# Reading an antibody interface, one trial at a time

An arginine lies on a strand of the target, its long, positively charged side chain close in sequence to two isoleucines. The target is a plasmid stabilization system protein from Aeoliella mucimassa, possibly just one domain of it, and the binder is an antibody Fv.

Target sequence: MQNALGETLSQIERSPYLGEQYDHPKLHNVRRVLVNRYSNYSLYYQVNESSILVIRAIHNARQIDSALATPP

Starting design: VH: EVQLVESGGGLVQPGGSLRLSCAASGFTFSSYAMTWVRQAPGKGLEWVSYINDDSSDIYYADSVKGRFTISRDNSKNTLYLQMNSLRAEDTAVYYCARQYQDGLTQYFDVWGQGTLVTVSS VL: DIQMTQSPSSLSASVGDRVTITCQASQDIFFFLNWYQQKPGKAPKLLIYDADDLHTGVPSRFSGSGSGTDFTFTISSLQPEDIATYYCQQLLSMPYTFGQGTKVEIK

Computed backbone of the complex, before any changes:
């Protein structure tokens, strides 16, 4: 996990807009990427004018009762 | 109806062991992370341990690390807490809680009613 | 570990009063703060998540605000059934620490 997280961090440092945009009502400019080799984990980060702020890495647990409506 | 029911609490001597169970019903247990939270008599809530949906990630509070083991059996819809080397400060009501997570949003939306563990000589 | 400090430790108010509880984090936790209600002898109940979002079925007299390190929980008009202990909890990083609680009583 730590090596995969480090590789993912290096990728976003080189390409800050690599992650997909994540819309959150209370946080702006948030993007997320899957952690290399750990596709059940996402790394959430903000892209600012001259910096990247890592918010957290978190497991993508799926609650069937709340996540069943996946768009085709 | 979504429910969590803890069992296995009781009176135990210092240095003893207990195994708590948390039976889940009314939801897809295998899709949720689970947590143990404890509360000493007359005191506040203390987070104890976390396990994700497939047991690939497990975390413990420092106060219990090396003594407690969290586990789950998704085929039985049951969460466990194996408590070894028990101390007087482990005396508490133990709650299991379902941990909702979607993106950056997390909360403990379903709690059991708790099981009392008393560690006393 | 992130420390969560609630104020006050207890309060007593009349029915209909506005009640305010504060919670301070030892570091920036963005909006990752939840509020729980615990009535005597019962499990905690989620009221507010992500600092200011009401959980389903929670009465609108409950509200939350704040971000960063300073958070506020408000009961706009205290009711008799609101006698409980209230806890904040940070969910930025494990251990997901709680505040020490605020006991709310009716005069």
């Amino acid at each position: 996990m730590q090596n995969a997280l480090g590789e993912t961090l290096s990728q976003i440092e080189r390409s800050p807009y690599l992650g997909e945009q994540y819309d959150h009502p209370k946080l702006h400019n948030v993007r997320r990427v899957l952690v290399n080799r750990y596709s059940n984990y996402s790394l959430y980060y903000q892209v600012n004018e001259s910096s990247i702020l890592v918010i957290r890495a978190i497991h993508n647990a799926r609650q069937i009762d709340s996540a069943l409506a996946t768009p085709p | 109806e979504v429910q969590l029911v803890e069992s296995g609490g009781g009176l135990v001597q210092p240095g003893g062991s207990l195994r708590l169970s948390c039976a889940a019903s009314g939801f897809t247990f295998s899709s949720y992370a689970m947590t143990w939270v404890r509360q000493a008599p007359g005191k506040g809530l203390e987070w104890v341990s976390y396990i994700n949906d497939d047991s690939s990630d497990i975390y413990y509070a420092d106060s219990v690390k090396g003594r407690f083991t969290i586990s789950r059996d998704n085929s039985k819809n049951t969460l466990y807490l194996q408590m070894n080397s028990l101390r007087a400060e482990d005396t508490a009501v133990y709650y299991c809680a379902r941990q909702y997570q979607d993106g950056l949003t997390q909360y403990f939306d379903v709690w059991g009613q708790g099981t009392l563990v008393t560690v006393s000589s | 570990d992130i420390q969560m400090t609630q104020s006050p430790s207890s309060l007593s108010a009349s029915v209909g009063d506005r009640v305010t509880i504060t919670c301070q984090a030892s570091q920036d936790i963005f909006f990752f703060l939840n509020w729980y209600q615990q009535k005597p002898g019962k499990a905690p109940k989620l009221l507010i998540y992500d600092a200011d979002d009401l959980h389903t079925g929670v009465p609108s007299r409950f509200s939350g605000s704040g971000s960063g390190t300073d958070f506020t929980f408000t009961i706009s008009s205290l009711q008799p059934e609101d006698i409980a202990t209230y806890y904040c909890q940070q969910l930025l990083s494990m251990p997901y620490t709680f505040g020490q609680g605020t006991k709310v009583e009716i005069k």

Every structure and outcome here is a model's estimate, and none has been measured. Binder residues are marked HC (heavy chain) or LC (light chain), and unmarked residues belong to the target. Numbering runs sequentially along each chain and follows no antibody scheme. Each trial is compared with the parent, the best design so far.

## Trial 1

The starting design has no reliable placement on the target, so its contacts are unknown. What does changing LC aspartate 52 to leucine, in CDR-L2, do?

Prediction: The variant comes out behind. It trades a charge for a hydrocarbon, but remains unplaced, so no contact explains the result.

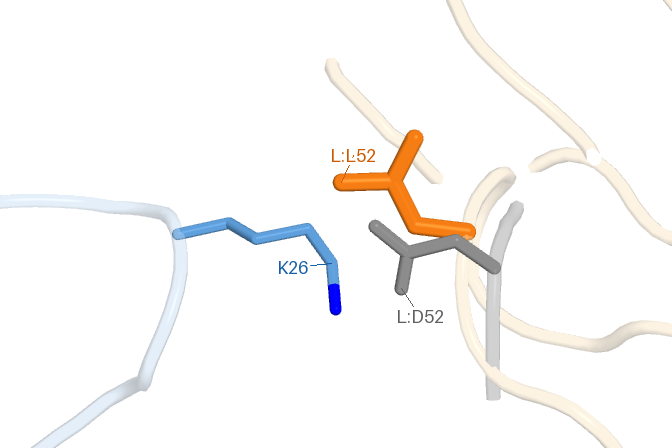
LC aspartate 52 to leucine near Lys26, with the old side chain gray, the new one orange and the target blue. These views use one predicted model apiece and draw its polar contacts as dashes; some don't hold up in repeat predictions, and the text doesn't count them.

## Trial 2

What about LC aspartate 53 to serine with LC leucine 92 to valine, in CDR-L3?

Prediction: These smaller side chains are expected to hurt. The pose is still too uncertain to show why.

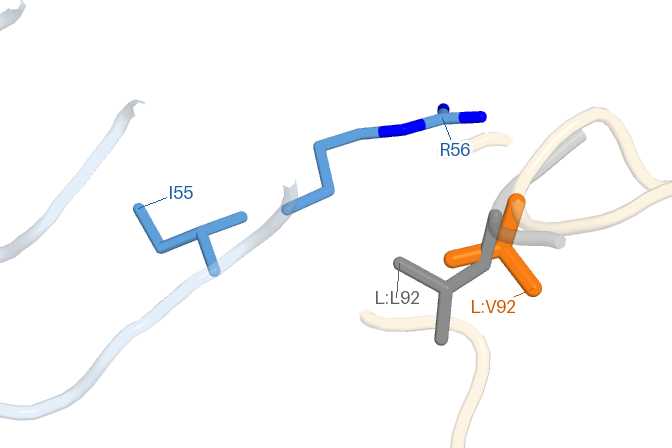
LC leucine 92 to valine, with Ile55 and Arg56.

## Trial 3

HC phenylalanine 27 to tyrosine adds a hydroxyl in CDR-H1, while LC aspartate 52 to asparagine removes a charge. Does the pair matter?

Prediction: The variant is about level with the parent, which stays. Neither has a dependable pose.

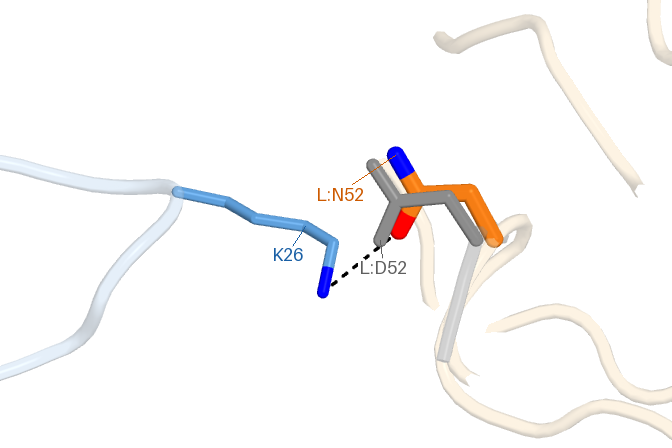
LC aspartate 52 to asparagine, with Lys26.

## Trial 4

How does the binder take two larger side chains, HC threonine 28 to methionine and LC leucine 91 to tryptophan?

Prediction: The modelled interaction gets weaker. No trustworthy contacts emerge to implicate either substitution.

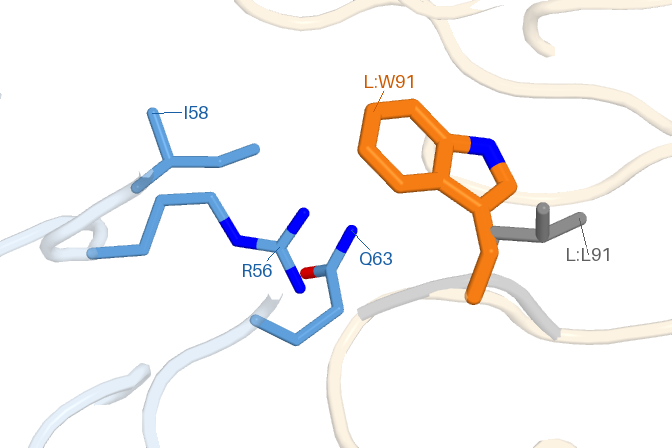
LC leucine 91 to tryptophan, with Arg56, Ile58 and Gln63.

## Trial 5

HC serine 56 to aspartate adds a charge in CDR-H2, and LC aspartate 53 to asparagine removes one. What follows?

Prediction: This design falls behind, again without a pose firm enough to interpret.

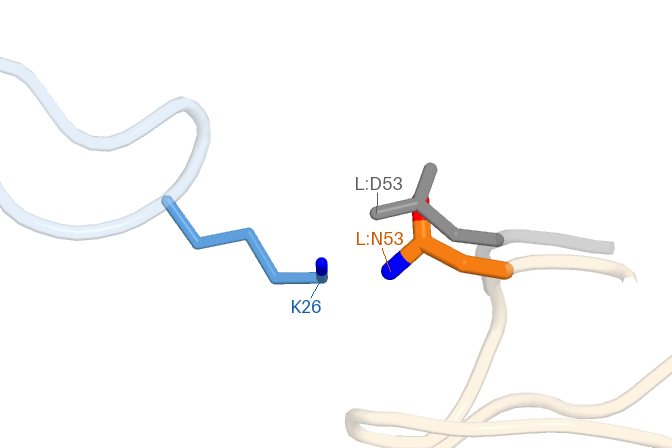
LC aspartate 53 to asparagine, with Lys26.

## Trial 6

What happens with HC tyrosine 32 to tryptophan and HC glutamine 106 to leucine, in CDR-H3, neither position having known contacts?

Prediction: The pair comes out ahead and becomes the parent. A credible pose appears, with HC Trp32 against Gln63 and HC Leu106 against Ile58. Added nonpolar surface may help seat the binder, though the credit cannot be divided.

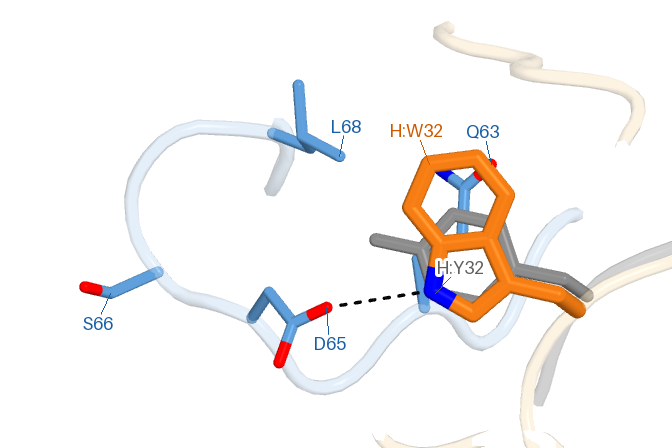
HC tyrosine 32 to tryptophan, with Gln63, Asp65, Ser66 and Leu68.

## Trial 7

LC Leu91 hydrogen-bonds to Arg56 through its backbone. Does LC leucine 91 to valine, alone, make a difference?

Prediction: The modelled interaction gets stronger, and valine is carried forward. The backbone bond persists, HC Phe27 gains contact with Asp65, and HC Leu106 leaves Ile58. The shorter side chain may let the loops settle differently.

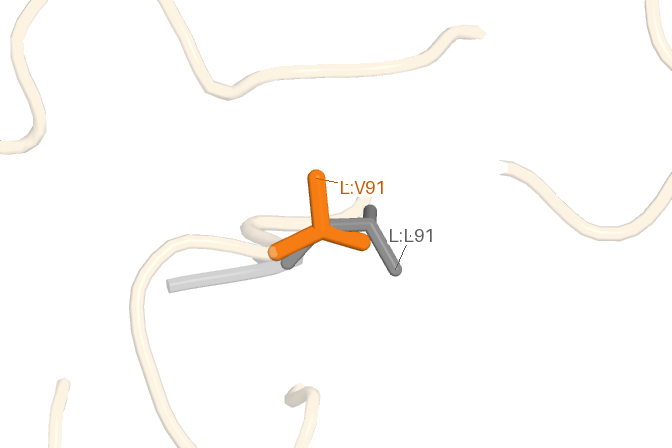
LC leucine 91 to valine, with no target residue near enough to draw.

## Trial 8

HC Tyr100 rests against Gln63 and Ser66, and LC Asp52 forms a salt bridge with Lys26. What comes of HC tyrosine 100 to phenylalanine with LC aspartate 52 to arginine?

Prediction: The variant drops far behind and loses its reliable pose. Arginine would face a like charge on Lys26, a plausible cause, although the missing hydroxyl may also count.

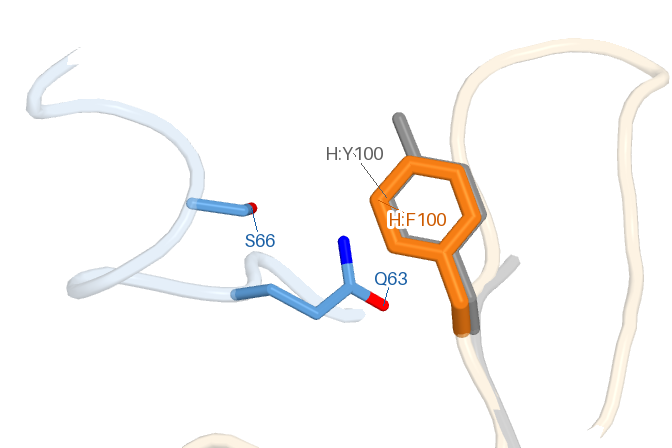
HC tyrosine 100 to phenylalanine, with Gln63 and Ser66.

## Trial 9

HC Asp57 touches Tyr41. HC Gln101 touches Ile58 and Ala61, and hydrogen-bonds to the His59 backbone and, through its own backbone, to Gln63. How do HC aspartate 57 to phenylalanine and HC glutamine 101 to threonine fare?

Prediction: Little changes, and the parent stays. HC Phe57 adds Met1 and His59 to its contacts, while the shorter HC Thr101 gives up His59 and Ala61. Gains and losses may cancel.

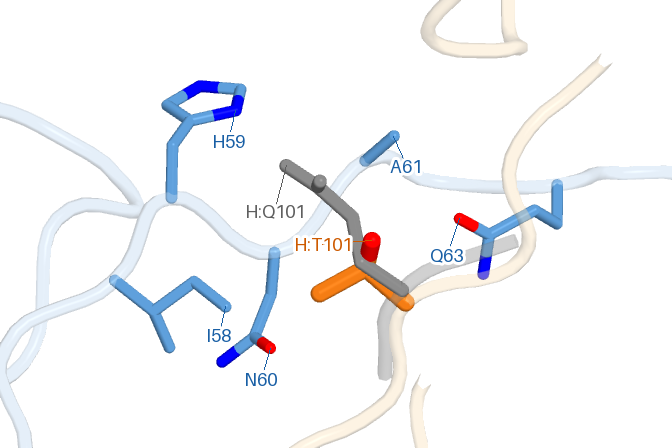
HC glutamine 101 to threonine, with Ile58, His59, Ala61 and Gln63.

## Trial 10

LC Phe31, in CDR-L1, lies against His24, Lys26 and Leu27, and LC Asp52 pairs with Lys26. What of LC phenylalanine 31 to valine with LC aspartate 52 to tryptophan?

Prediction: Together they are expected to hurt. Both new residues touch only Lys26. The lost ring coverage and salt bridge probably outweigh gains elsewhere, including a salt bridge from HC Asp54 to Arg62.

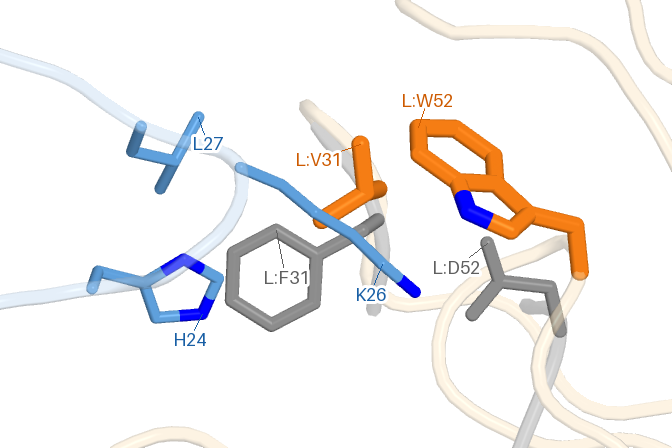
LC phenylalanine 31 to valine and aspartate 52 to tryptophan, with His24, Lys26 and Leu27.

## Trial 11

LC Phe32 presses on Ile55 and Arg56, while LC His55 has no lasting contact. Where do LC phenylalanine 32 to isoleucine and LC histidine 55 to tyrosine lead?

Prediction: The design moves ahead, and both are kept. LC Ile32 only grazes Ile55 and Arg56, and LC Tyr55 reaches Ala67. New hydrogen bonds join HC Trp32 to the Ile64 backbone and the HC Gly103 backbone to Arg56, so the benefit may lie in how the heavy chain settles.

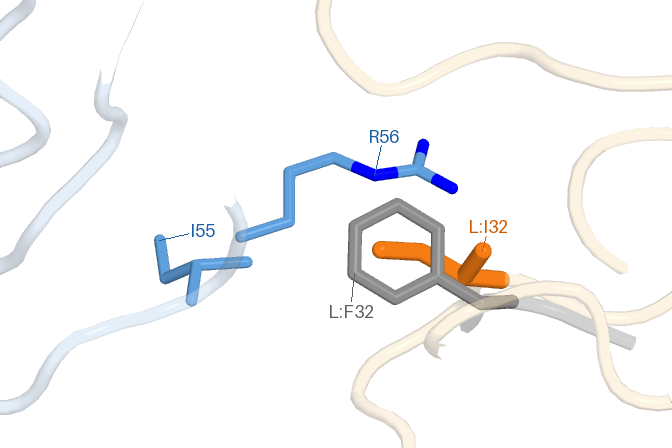
LC phenylalanine 32 to isoleucine, with Ile55 and Arg56.

## Trial 12

LC Phe30 covers Leu27, Leu53 and Ile55, LC Tyr55 touches Ala67, and LC Leu92 meets Ile55 while its backbone bonds to Arg56. What if LC phenylalanine 30 goes to glycine, LC tyrosine 55 to tryptophan and LC leucine 92 to lysine?

Prediction: The modelled interaction weakens. LC Gly30 makes no steady contact, LC Trp55 just brushes Ala69, and LC Lys92 keeps only the backbone bond. Uncovering the target's hydrophobic patch is the likely cost.

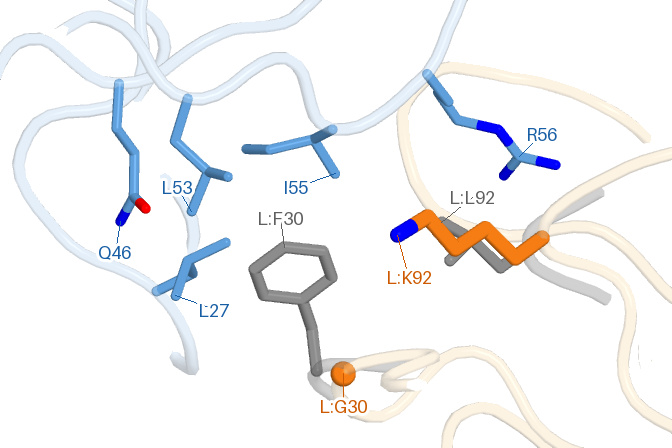
LC phenylalanine 30 to glycine and leucine 92 to lysine, with Leu27, Leu53, Ile55 and Arg56.

## Trial 13

HC Ser31 nestles against Ile64 and hydrogen-bonds to the backbones of Gln63 and Ile64. The LC Asp50 backbone bonds to Lys26. How do HC serine 31 to glutamate and LC aspartate 50 to glutamine compare?

Prediction: They come out behind. LC Gln50 keeps its bond and adds one to His24, but HC Glu31 merely skims Arg62 and Gln63, and HC Thr28 and HC Trp32 lose Ile64. Glutamate is probably too long for this close fit.

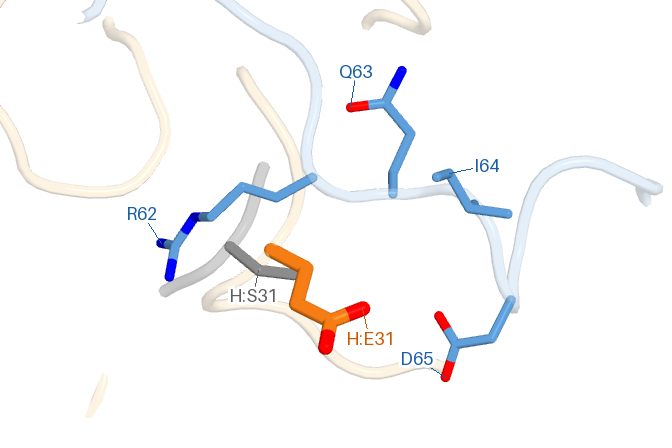
HC serine 31 to glutamate, with Arg62, Gln63, Ile64 and Asp65.

## Trial 14

HC Asp102 makes slight contact with Gln63, while HC Ser56 and HC Phe108 touch nothing consistently. What results from HC serine 56 to asparagine, HC aspartate 102 to tryptophan and HC phenylalanine 108 to leucine?

Prediction: The trio is expected to help and forms the new parent. HC Trp102 lies against Tyr22 and Asn60, and HC Leu104 regains a contact with His24. HC Asn56 only grazes Ser39, and HC Leu108 stays clear. The broad tryptophan ring is the likeliest contributor, though it is not tested alone.

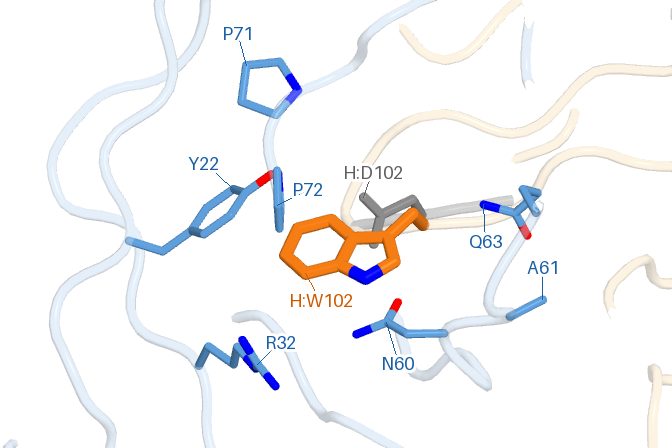
HC aspartate 102 to tryptophan, with Tyr22, Asn60, Ala61 and Gln63.

## Trial 15

HC Tyr107 leans on Leu68, and the LC Val91 backbone bonds to Arg56. What is the effect of HC tyrosine 107 to methionine with LC valine 91 to leucine?

Prediction: The variant slips behind. Both contacts survive and HC Leu106 gains Arg56 and Ile58, but HC Ser30 and HC Ser31 lose Arg62, and HC Asn52 loses His59. This fits the preference for valine in trial 7, although methionine may contribute.

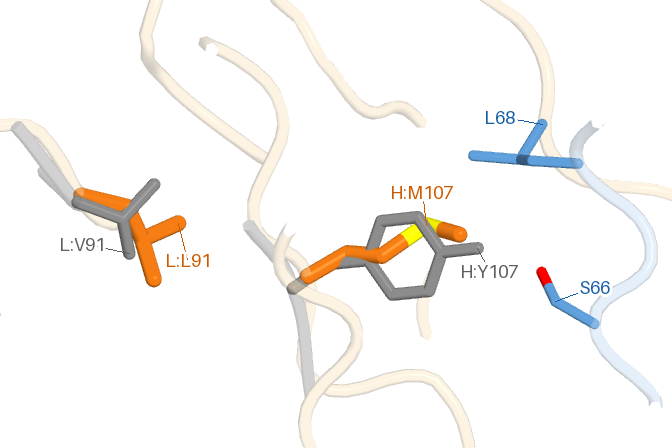
HC tyrosine 107 to methionine and LC valine 91 to leucine, with Ser66 and Leu68.

## Trial 16

LC Ile32 sits at the fringe of Ile55 and Arg56. What does LC isoleucine 32 to aspartate, an acid near an arginine, do?

Prediction: The modelled interaction gets much weaker, and no reliable pose remains. Phenylalanine and isoleucine both allow one, so burying a charge beside Ile55 may cost more than Arg56 could repay.

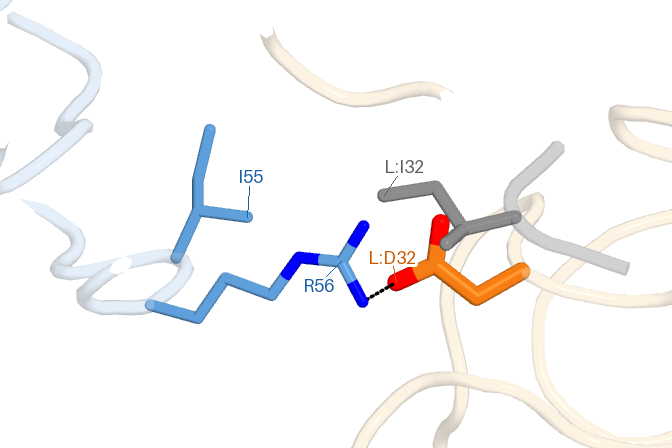
LC isoleucine 32 to aspartate, with Ile55 and Arg56.

## Trial 17

HC Asp53 forms a salt bridge with Arg62, LC Asp52 forms one with Lys26, and LC Thr56 has no steady partner. What about HC aspartate 53 to glutamate, LC aspartate 52 to tryptophan and LC threonine 56 to tryptophan?

Prediction: The combination is expected to hurt badly, and the pose becomes uncertain. One salt bridge loses its acid and the other's geometry changes, but no single cause can be isolated.

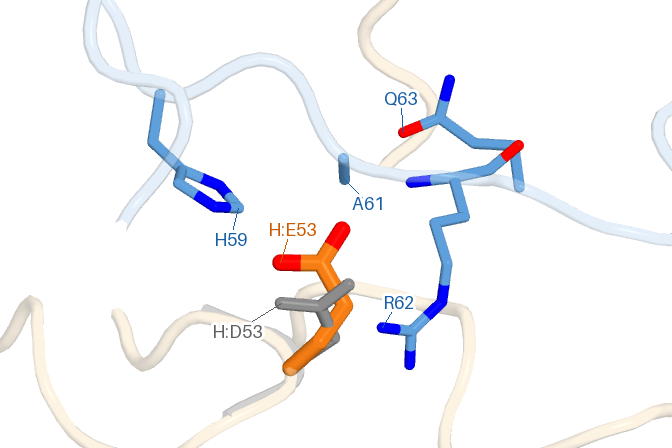
HC aspartate 53 to glutamate, with His59, Ala61, Arg62 and Gln63.

## Trial 18

HC Leu106 lightly touches Arg56 and Ile58, the LC Asp50 backbone bonds to Lys26, and LC Tyr55 now has no stable contact. How do HC leucine 106 to phenylalanine, LC aspartate 50 to leucine and LC tyrosine 55 to phenylalanine fare?

Prediction: This design lands far behind, with no dependable pose. Crowding near Arg56 or lost polarity near Lys26 could be responsible, but there are no contacts to decide between them.

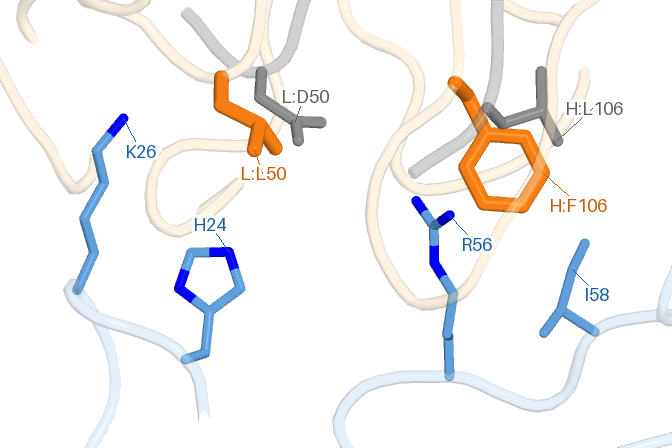
HC leucine 106 to phenylalanine and LC aspartate 50 to leucine, with His24, Lys26, Arg56 and Ile58.

## What the target wants

The best design comes from trial 14 and also carries the substitutions of trials 6, 7 and 11. It is far ahead of the start in the prediction, with a moderately confident interface.

Final design: VH: EVQLVESGGGLVQPGGSLRLSCAASGFTFSSWAMTWVRQAPGKGLEWVSYINDDSNDIYYADSVKGRFTISRDNSKNTLYLQMNSLRAEDTAVYYCARQYQWGLTLYLDVWGQGTLVTVSS VL: DIQMTQSPSSLSASVGDRVTITCQASQDIFFILNWYQQKPGKAPKLLIYDADDLYTGVPSRFSGSGSGTDFTFTISSLQPEDIATYYCQQVLSMPYTFGQGTKVEIK

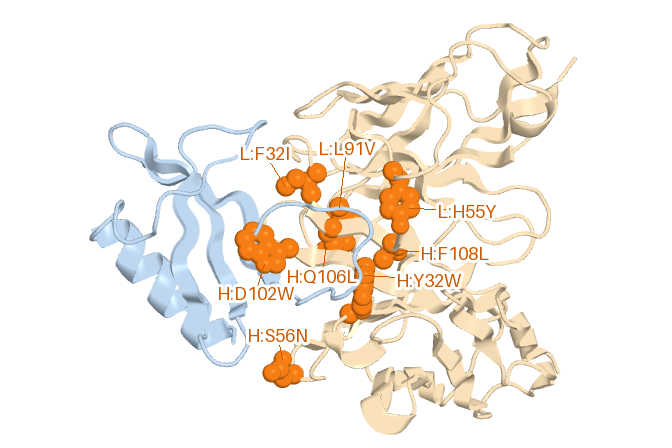
The final complex, with the target pale blue, the binder pale orange and the side chains that differ from the start as orange spheres.

The predictions favor nonpolar cover on two patches. LC Phe30 and LC Leu92 rest on the surface formed by Leu27, Leu53 and Ile55, while LC Phe31, HC Trp102 and HC Leu104 cover the region of Tyr22 and His24. Between the chains, Arg56 bonds to the backbones of HC Gly103, LC Val91 and LC Leu92, and the models prefer compact hydrophobic residues at LC 91 and LC 32.

Along the loop from His59 to Leu68, they favor a small polar HC Ser31 and the hydrogen bonds of HC Gln101, with aromatic rings at HC 32, HC 100 and HC 107. Acids suit the other two basic residues: LC Asp52 and LC Asp53 pair with Lys26, and HC Asp53 with Arg62.

The clearest thing to avoid is an acid at LC 32. With less certainty, since these substitutions come in groups, the predictions also disfavor a positive or hydrophobic residue at LC 52, a long side chain at HC 31, and removing the rings at LC 30 and LC 31.